# Editing a minibinder against a putative pre-16S rRNA nuclease

The target is a putative pre-16S rRNA nuclease from a Nitrospinota bacterium.

Target sequence: MPRIMAIDFGLKQIGVAVSDPLGITAQGVTVIKHKNNKTTLREISQLIVNLGVVQVVLGNPIRFGGGAGTLQETVENFGKKLSDATGVKVVMVDERLTTLQAEKMLVSADVSRGKRREVIDKIAAQLLLQGYLDSLPKRQPGPTD

Starting binder: NERLRIMRRRLLRFLRRLLRGYRRLGPRYEIYVLQLQILIQRVEAAGEGDSSDEDALIVYVVLKTTAERLEQRLRRIQRRRRRRRRRRRRQ

Computed backbone of the complex, before any changes:
């Protein structure tokens, strides 16, 4: 199964996850410190080549504290540049509810505030990718039973 | 970590219940049985070896969202099957 990558694009940090070879589970890869678009594009393009990625999923930036429509424009522009540089298909996906759920679970597990931020950025990309993989047709079921 | 151990046990119980539910649907749904078997293996592996508590927690949180989606799908399939049975009786 070709690999699918998910990117949780943030202003300061970018979470990256990739599907397992079976396309069943999402696995966290890294969190990239976002210094500038050129460096970030190069790093992600290299991961795409190294991991044999054929498709990228970008999270819709509906993190309520993000810069008003400009974050969404930045993410869309990054997706366009990534597609142009690598040839991979890029798809936008909504991640709102799973991020809130992950925060609650980390609080209940007594994860410190600073560590929660770090983990959530990594989990967000994984959650985004897992939801996308779960939505894909794995086999056409028969007529509706 | 006691909370982590409870999370693992509850998630495995949930996944195993879903596995039985999809098996009852028959061979057309075998891909979901296979998926659930893989998820169970991943949850079992996460609490072992050199895995950190954080790494295990991440696995449990992420795979619980998949389990919830699989449960929602199972319920939709079961509702459709009940509707088809009612139509057949009316004919």
């Amino acid at each position: 199964m070709p690999r699918i990558m998910a990117i949780d694009f943030g202003l300061k940090q970018i979470g990256v996850a990739v599907s397992d070879p079976l396309g069943i589970t999402a696995q966290g890869v890294t969190v990239i410190k976002h210094k500038n678009n050129k460096t970030t594009l190069r790093e992600i393009s290299q991961l795409i080549v190294n991991l044999g990625v054929v498709q990228v999923v970008l999270g819709n930036p509906i993190r309520f504290g993000g810069g008003a429509g400009t974050l969404q424009e930045t993410v869309e522009n990054f997706g366009k540049k990534l597609s142009d540089a690598t040839g991979v298909k890029v798809v936008m996906v909504d991640e709102r509810l799973t991020t809130l759920q992950a925060e609650k679970m980390l609080v209940s597990a007594d994860v410190s505030r600073g560590k929660r931020r770090e983990v959530i950025d990594k989990i967000a990309a994984q959650l985004l990718l897992q939801g996308y993989l779960d939505s894909l047709p794995k086999r056409q079921p028969g007529p509706t039973d | 970590n006691e909370r982590l151990r409870i999370m693992r046990r509850r998630l495995l119980r949930f996944l195993r219940r879903l596995l039985r539910g999809y098996r009852r649907l028959g061979p057309r749904y075998e891909i979901y049985v296979l998926q659930l078997q893989i998820l169970i293996q991943r949850v079992e592996a996460a609490g072992e070896g050199d895995s950190s508590d954080e790494d295990a927690l991440i696995v449990y949180v992420v795979l619980k969202t998949t389990a919830e989606r699989l449960e929602q799908r199972l319920r939709r399939i079961q509702r459709r099957r009940r509707r088809r049975r009612r139509r057949r009786r009316r004919q």

Every structure and outcome here is a computed prediction, not a laboratory measurement.

## Variant 1: R42K

Q: What does R42K, in the binder's second helix, do to the starting design?

A: It ranks better and becomes the working design. Arg42 touches and hydrogen-bonds to target Thr25, while Lys42 keeps only the touch. Lysine's slimmer, still positive tip may fit more easily, but the contacts do not explain the gain.

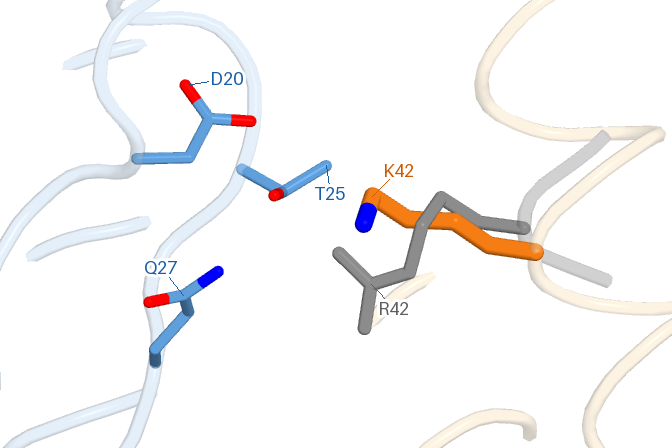
R42K near target Asp20, Thr25 and Gln27, with the old side chain gray, the new one orange and target residues blue. The close-ups each come from a single predicted structure, whose polar contacts are dashed; a bond that most other predictions lack is treated as absent in the text.

## Variant 2: K64F and L70Y

Q: How do K64F and L70Y, both in the third helix, fare?

A: The pair is predicted to strengthen binding and joins the working design. Phe64 replaces lysine against target Met105, plausibly a better match for that nonpolar side chain. Tyr70 grazes target Asp134, where leucine had no steady contact. Binder Arg3 loses its salt bridge to target Asp110. Neither edit can take the credit alone.

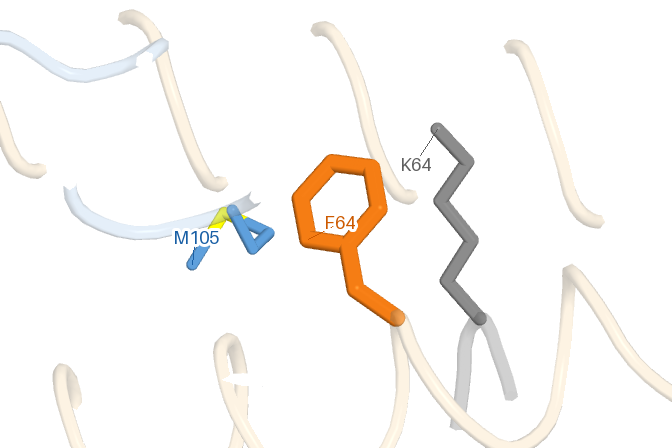
K64F beside target Met105.

## Variant 3: T66A and R69K

Q: What follows from T66A and R69K in the third helix?

A: This variant ranks far worse and is dropped. Thr66 hydrogen-bonds to target Gln130 and Asp134, whereas alanine merely rests against Gln130. Arg69 forms a salt bridge with target Asp134 and a hydrogen bond with Gln101, whereas lysine only touches Asp134. Losing this polar network probably accounts for the fall.

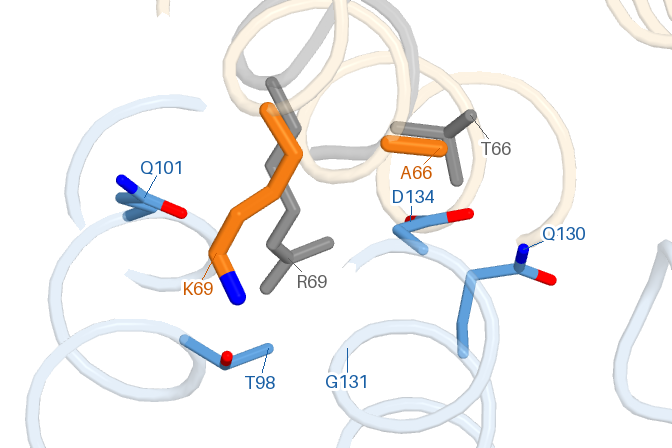
T66A and R69K near target Gln101, Gln130 and Asp134.

## Variant 4: V62T and R73K

Q: How does the third helix take V62T with R73K?

A: The edits are expected to reduce affinity greatly, so the working design stands. Val62 lies against target Gln126 and Gln130, but threonine keeps only Gln130. Lys73 preserves arginine's hydrogen bond to the target Asp134 backbone. Suspicion falls on Thr62, which puts a hydroxyl where a methyl group sat.

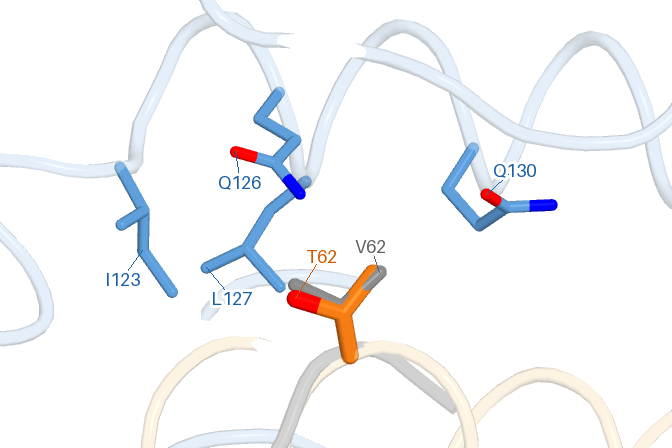
V62T among target Ile123, Gln126, Leu127 and Gln130.

## Variant 5: E54D and R73K

Q: What happens when R73K comes with E54D, also in the third helix?

A: The ranking is about the same, and neither edit is kept. The shorter Asp54 trades a salt bridge with target Lys122 for one with Lys115, and sits near the like-charged Glu118. Lys73 has no steady contact this time. Its apparent tolerance here points further to V62T as the problem in variant 4.

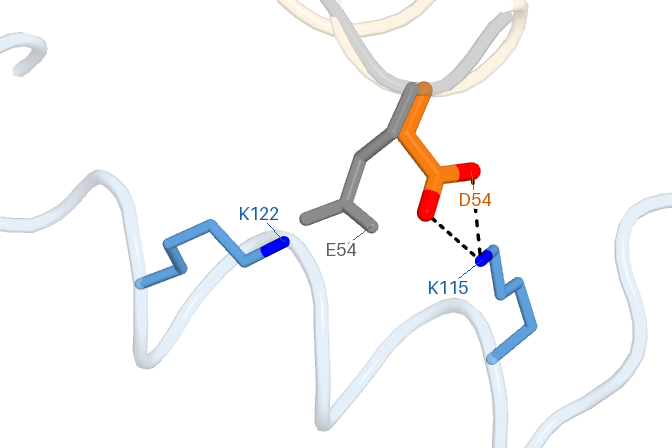
E54D with target Lys115 and Lys122.

## Variant 6: K42Q and R73Y

Q: Where do K42Q in the second helix and R73Y in the third leave the design?

A: They are predicted to weaken binding and are discarded. Gln42 still touches target Thr25 but carries no charge. Tyr73 loses the hydrogen bond to the target Asp134 backbone. That bond also vanished in variant 5 without evident cost, so the lost positive charges or tyrosine's bulk may matter more.

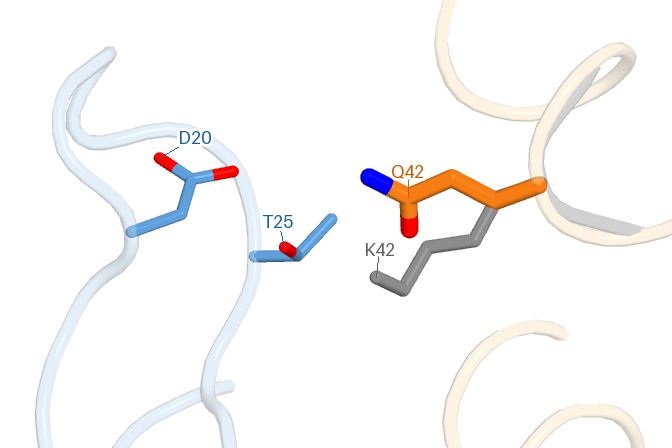
K42Q near target Asp20 and Thr25.

## Variant 7: R69K

Q: What does R69K do by itself?

A: It is predicted to destabilize the complex severely and is not kept. Lysine still touches target Asp134, but the salt bridge and the hydrogen bond to target Gln101 disappear. Charge alone is evidently insufficient; arginine's longer reach and branched hydrogen-bonding tip probably matter. This edit could account for variant 3, leaving the effect of T66A unknown.

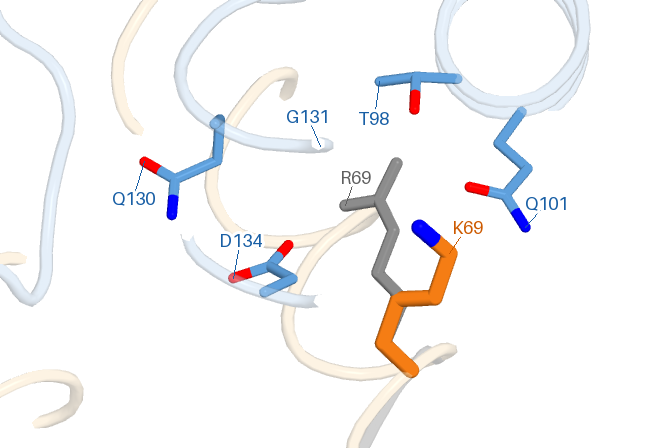
R69K near target Gln101, Gly131 and Asp134.

## Variant 8: R10T and Q35R

Q: What comes of R10T in the first helix and Q35R in the second?

A: Affinity is expected to rise, and both edits enter the working design. Thr10 gives up a faint contact with target Ser108. Gln35 lay against target Ile24 and Lys138; arginine keeps Ile24, reaches Pro137 and hydrogen-bonds to the Gly23 backbone. Binder Arg28 also gains a backbone hydrogen bond with target Gln140 and contact with Gly142, though it nears the like-charged Arg139. The added contacts plausibly help, but the two edits are not separated.

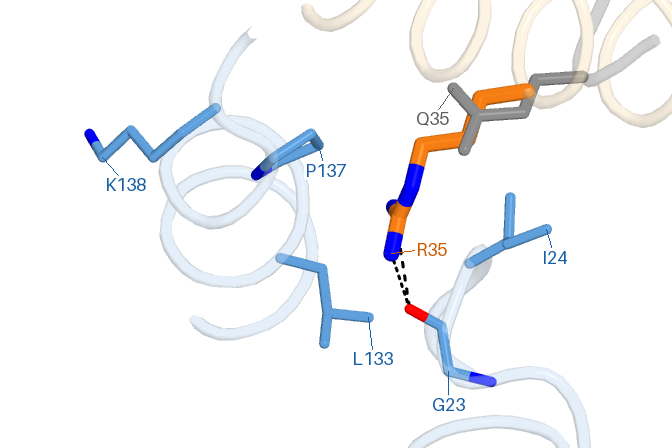
Q35R with target Gly23, Ile24, Pro137 and Lys138.

## Variant 9: I31W and V62T

Q: How does I31W in the second helix combine with V62T?

A: The combination ranks far worse and is set aside. The bulky Trp31 meets target Ile24 and Lys138 instead of Pro137. Thr62 keeps target Gln126 and Leu127 but loses Gln130, and binder Arg28 loses its backbone bond to target Gln140. Both variants carrying V62T fall steeply, suggesting a need for a nonpolar side chain there, although tryptophan may contribute.

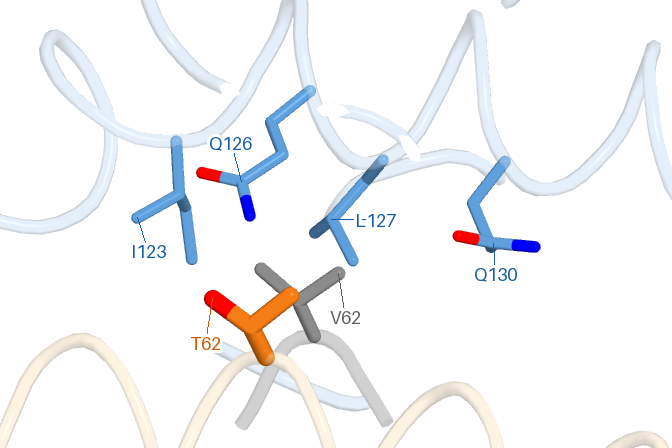
V62T beside target Gln126, Leu127 and Gln130.

## Variant 10: K42T and L63G

Q: What is the effect of K42T in the second helix and L63G in the third?

A: Predicted binding is much weaker, so the working design is unchanged. The short Thr42 no longer reaches target Thr25, and Gly63 loses leucine's light contact with target Gln130. Glycine also tends to loosen helices, so either edit could be responsible. Again the bond from binder Arg28 to target Gln140 goes.

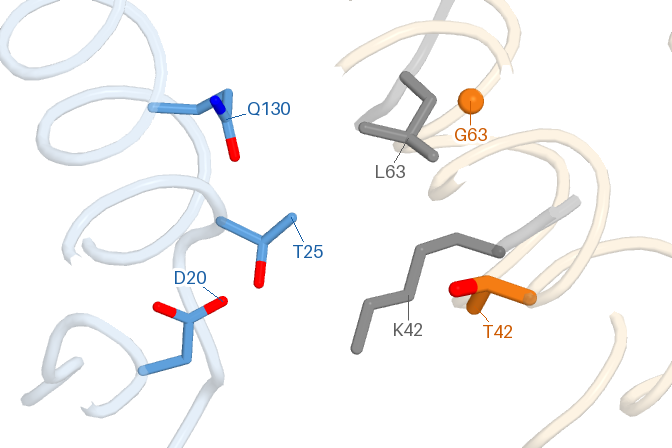
K42T and L63G with target Asp20, Thr25 and Gln130.

## Variant 11: M7I and R28Q

Q: How do M7I in the first helix and R28Q in the following loop compare with the working design?

A: They rank about level with it and are not adopted. Ile7 keeps contact with target Ala109 and adds Met105. Gln28 loses a salt bridge to target Asp145 but also escapes the like charge of Arg139, changes that may cancel. Its backbone bond to target Gln140 survives.

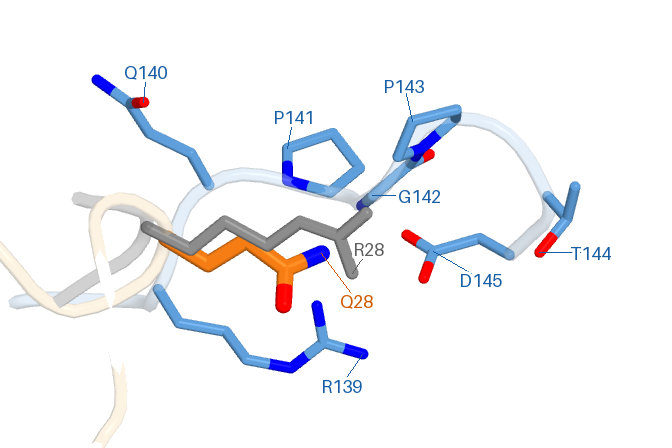
R28Q along the target's tail, from Arg139 to Asp145.

## Variant 12: Y70V

Q: What does Y70V in the third helix change?

A: The variant ranks worse, and Tyr70 stays. Tyrosine brushes target Asp134 and Pro137, while valine has no steady contact. The binder's loop also loses the Arg28 bond to target Gln140 and the Tyr29 contact with target Arg139. The large ring may help seat the target's tail, or valine may simply suit the helix less.

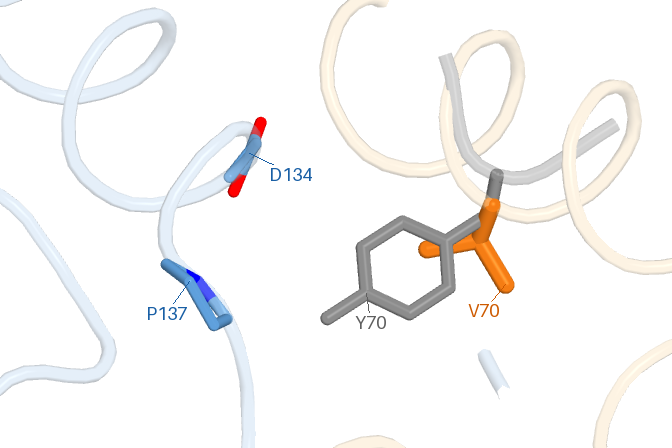
Y70V near target Asp134 and Pro137.

## Variant 13: E68A

Q: How does the design respond to E68A in the third helix?

A: Predicted affinity is essentially unchanged, and the edit is not carried forward. Glu68 only skims target Gln101, and alanine makes no steady contact. This side chain appears to contribute little.

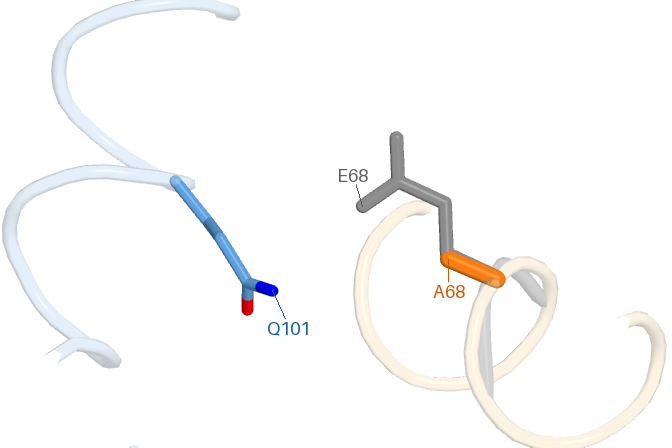
E68A beside target Gln101.

## Variant 14: R28K

Q: What does R28K do in the binder's loop?

A: It ranks about the same, so Arg28 remains. Lysine retains the salt bridge to target Asp145, the backbone bond with Gln140, the Gly142 contact and the closeness to Arg139. Together with variant 11, this suggests that the backbone matters more here than the side chain.

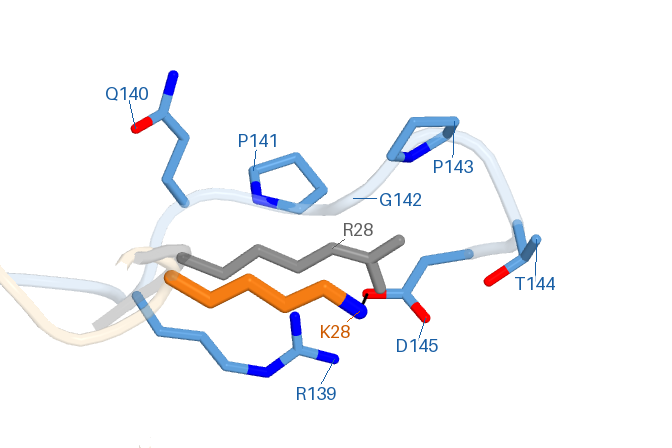
R28K near target Arg139, Gln140, Gly142 and Asp145.

## Variant 15: Y32D and T66L

Q: What results from Y32D in the second helix and T66L in the third?

A: The complex is predicted to be less stable, and both edits are dropped. Tyr32 lies along target Pro137, Lys138 and Arg139, hydrogen-bonding to the backbone of Pro137 and Arg139; the small aspartate keeps none of this. Leu66 exchanges a hydrogen bond with target Asp134 for contacts with Leu127 and Gln130. Either loss could explain the decline.

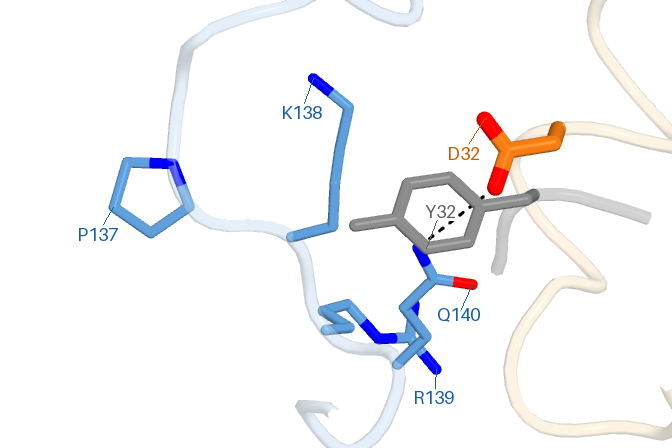
Y32D with target Pro137, Lys138 and Arg139.

## Variant 16: E54V and I58P

Q: How do E54V and I58P in the third helix turn out?

A: They rank far worse and are not kept. Val54 loses glutamate's salt bridges to target Lys115 and Lys122. Pro58 still touches target Ile123, as isoleucine did, but proline lacks the backbone hydrogen that a helix uses for bonding. Lost charge pairing and a distorted helix are both plausible causes.

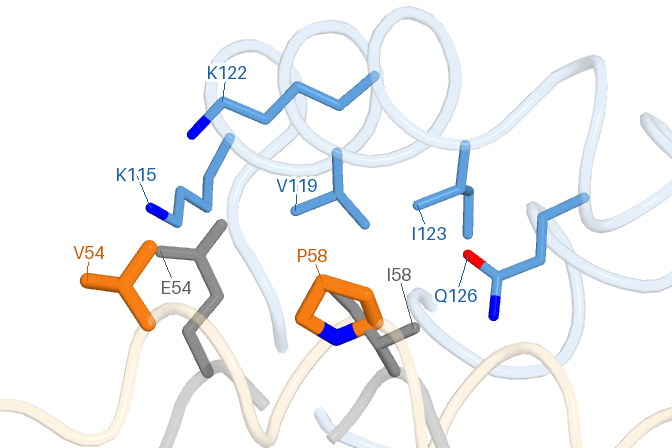
E54V and I58P near target Lys115, Lys122 and Ile123.

## The final design

The best design overall is variant 8, carrying R10T, Q35R, R42K, K64F and L70Y. It ranks far better than the start, and its interface is predicted with confidence.

Final binder: NERLRIMRRTLLRFLRRLLRGYRRLGPRYEIYVLRLQILIQKVEAAGEGDSSDEDALIVYVVLFTTAERYEQRLRRIQRRRRRRRRRRRRQ

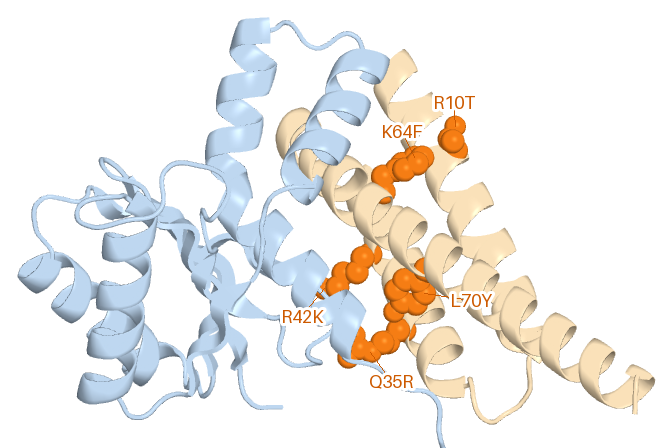
The final complex, with the target pale blue, the binder pale orange and side chains that differ from the start as orange spheres.

## What this target wants from a binder

The predictions favor a third helix with a nonpolar face: binder Leu57, Ile58, Val61, Val62 and Phe64 cover target Ala102, Met105, Leu106, Ile123 and Leu127. Polar contacts flank this face. Binder Arg69, the most clearly supported requirement, pairs with target Asp134, which Thr66 also hydrogen-bonds. An acid at binder position 54 suits target Lys115 and Lys122, and tyrosine at 70 is preferred to valine.

On the second helix, the predictions favor lysine at 42 against target Thr25. Less certainly, since they were changed only in pairs, they favor Arg35 at target Gly23 and Ile24, and Tyr32 along the target's tail. Binder positions 28 and 68 appear tolerant.

The predictions argue against lysine at binder position 69 and, with less isolated evidence, against threonine at 62, neutral side chains at 42 or 54, and glycine or proline within the third helix.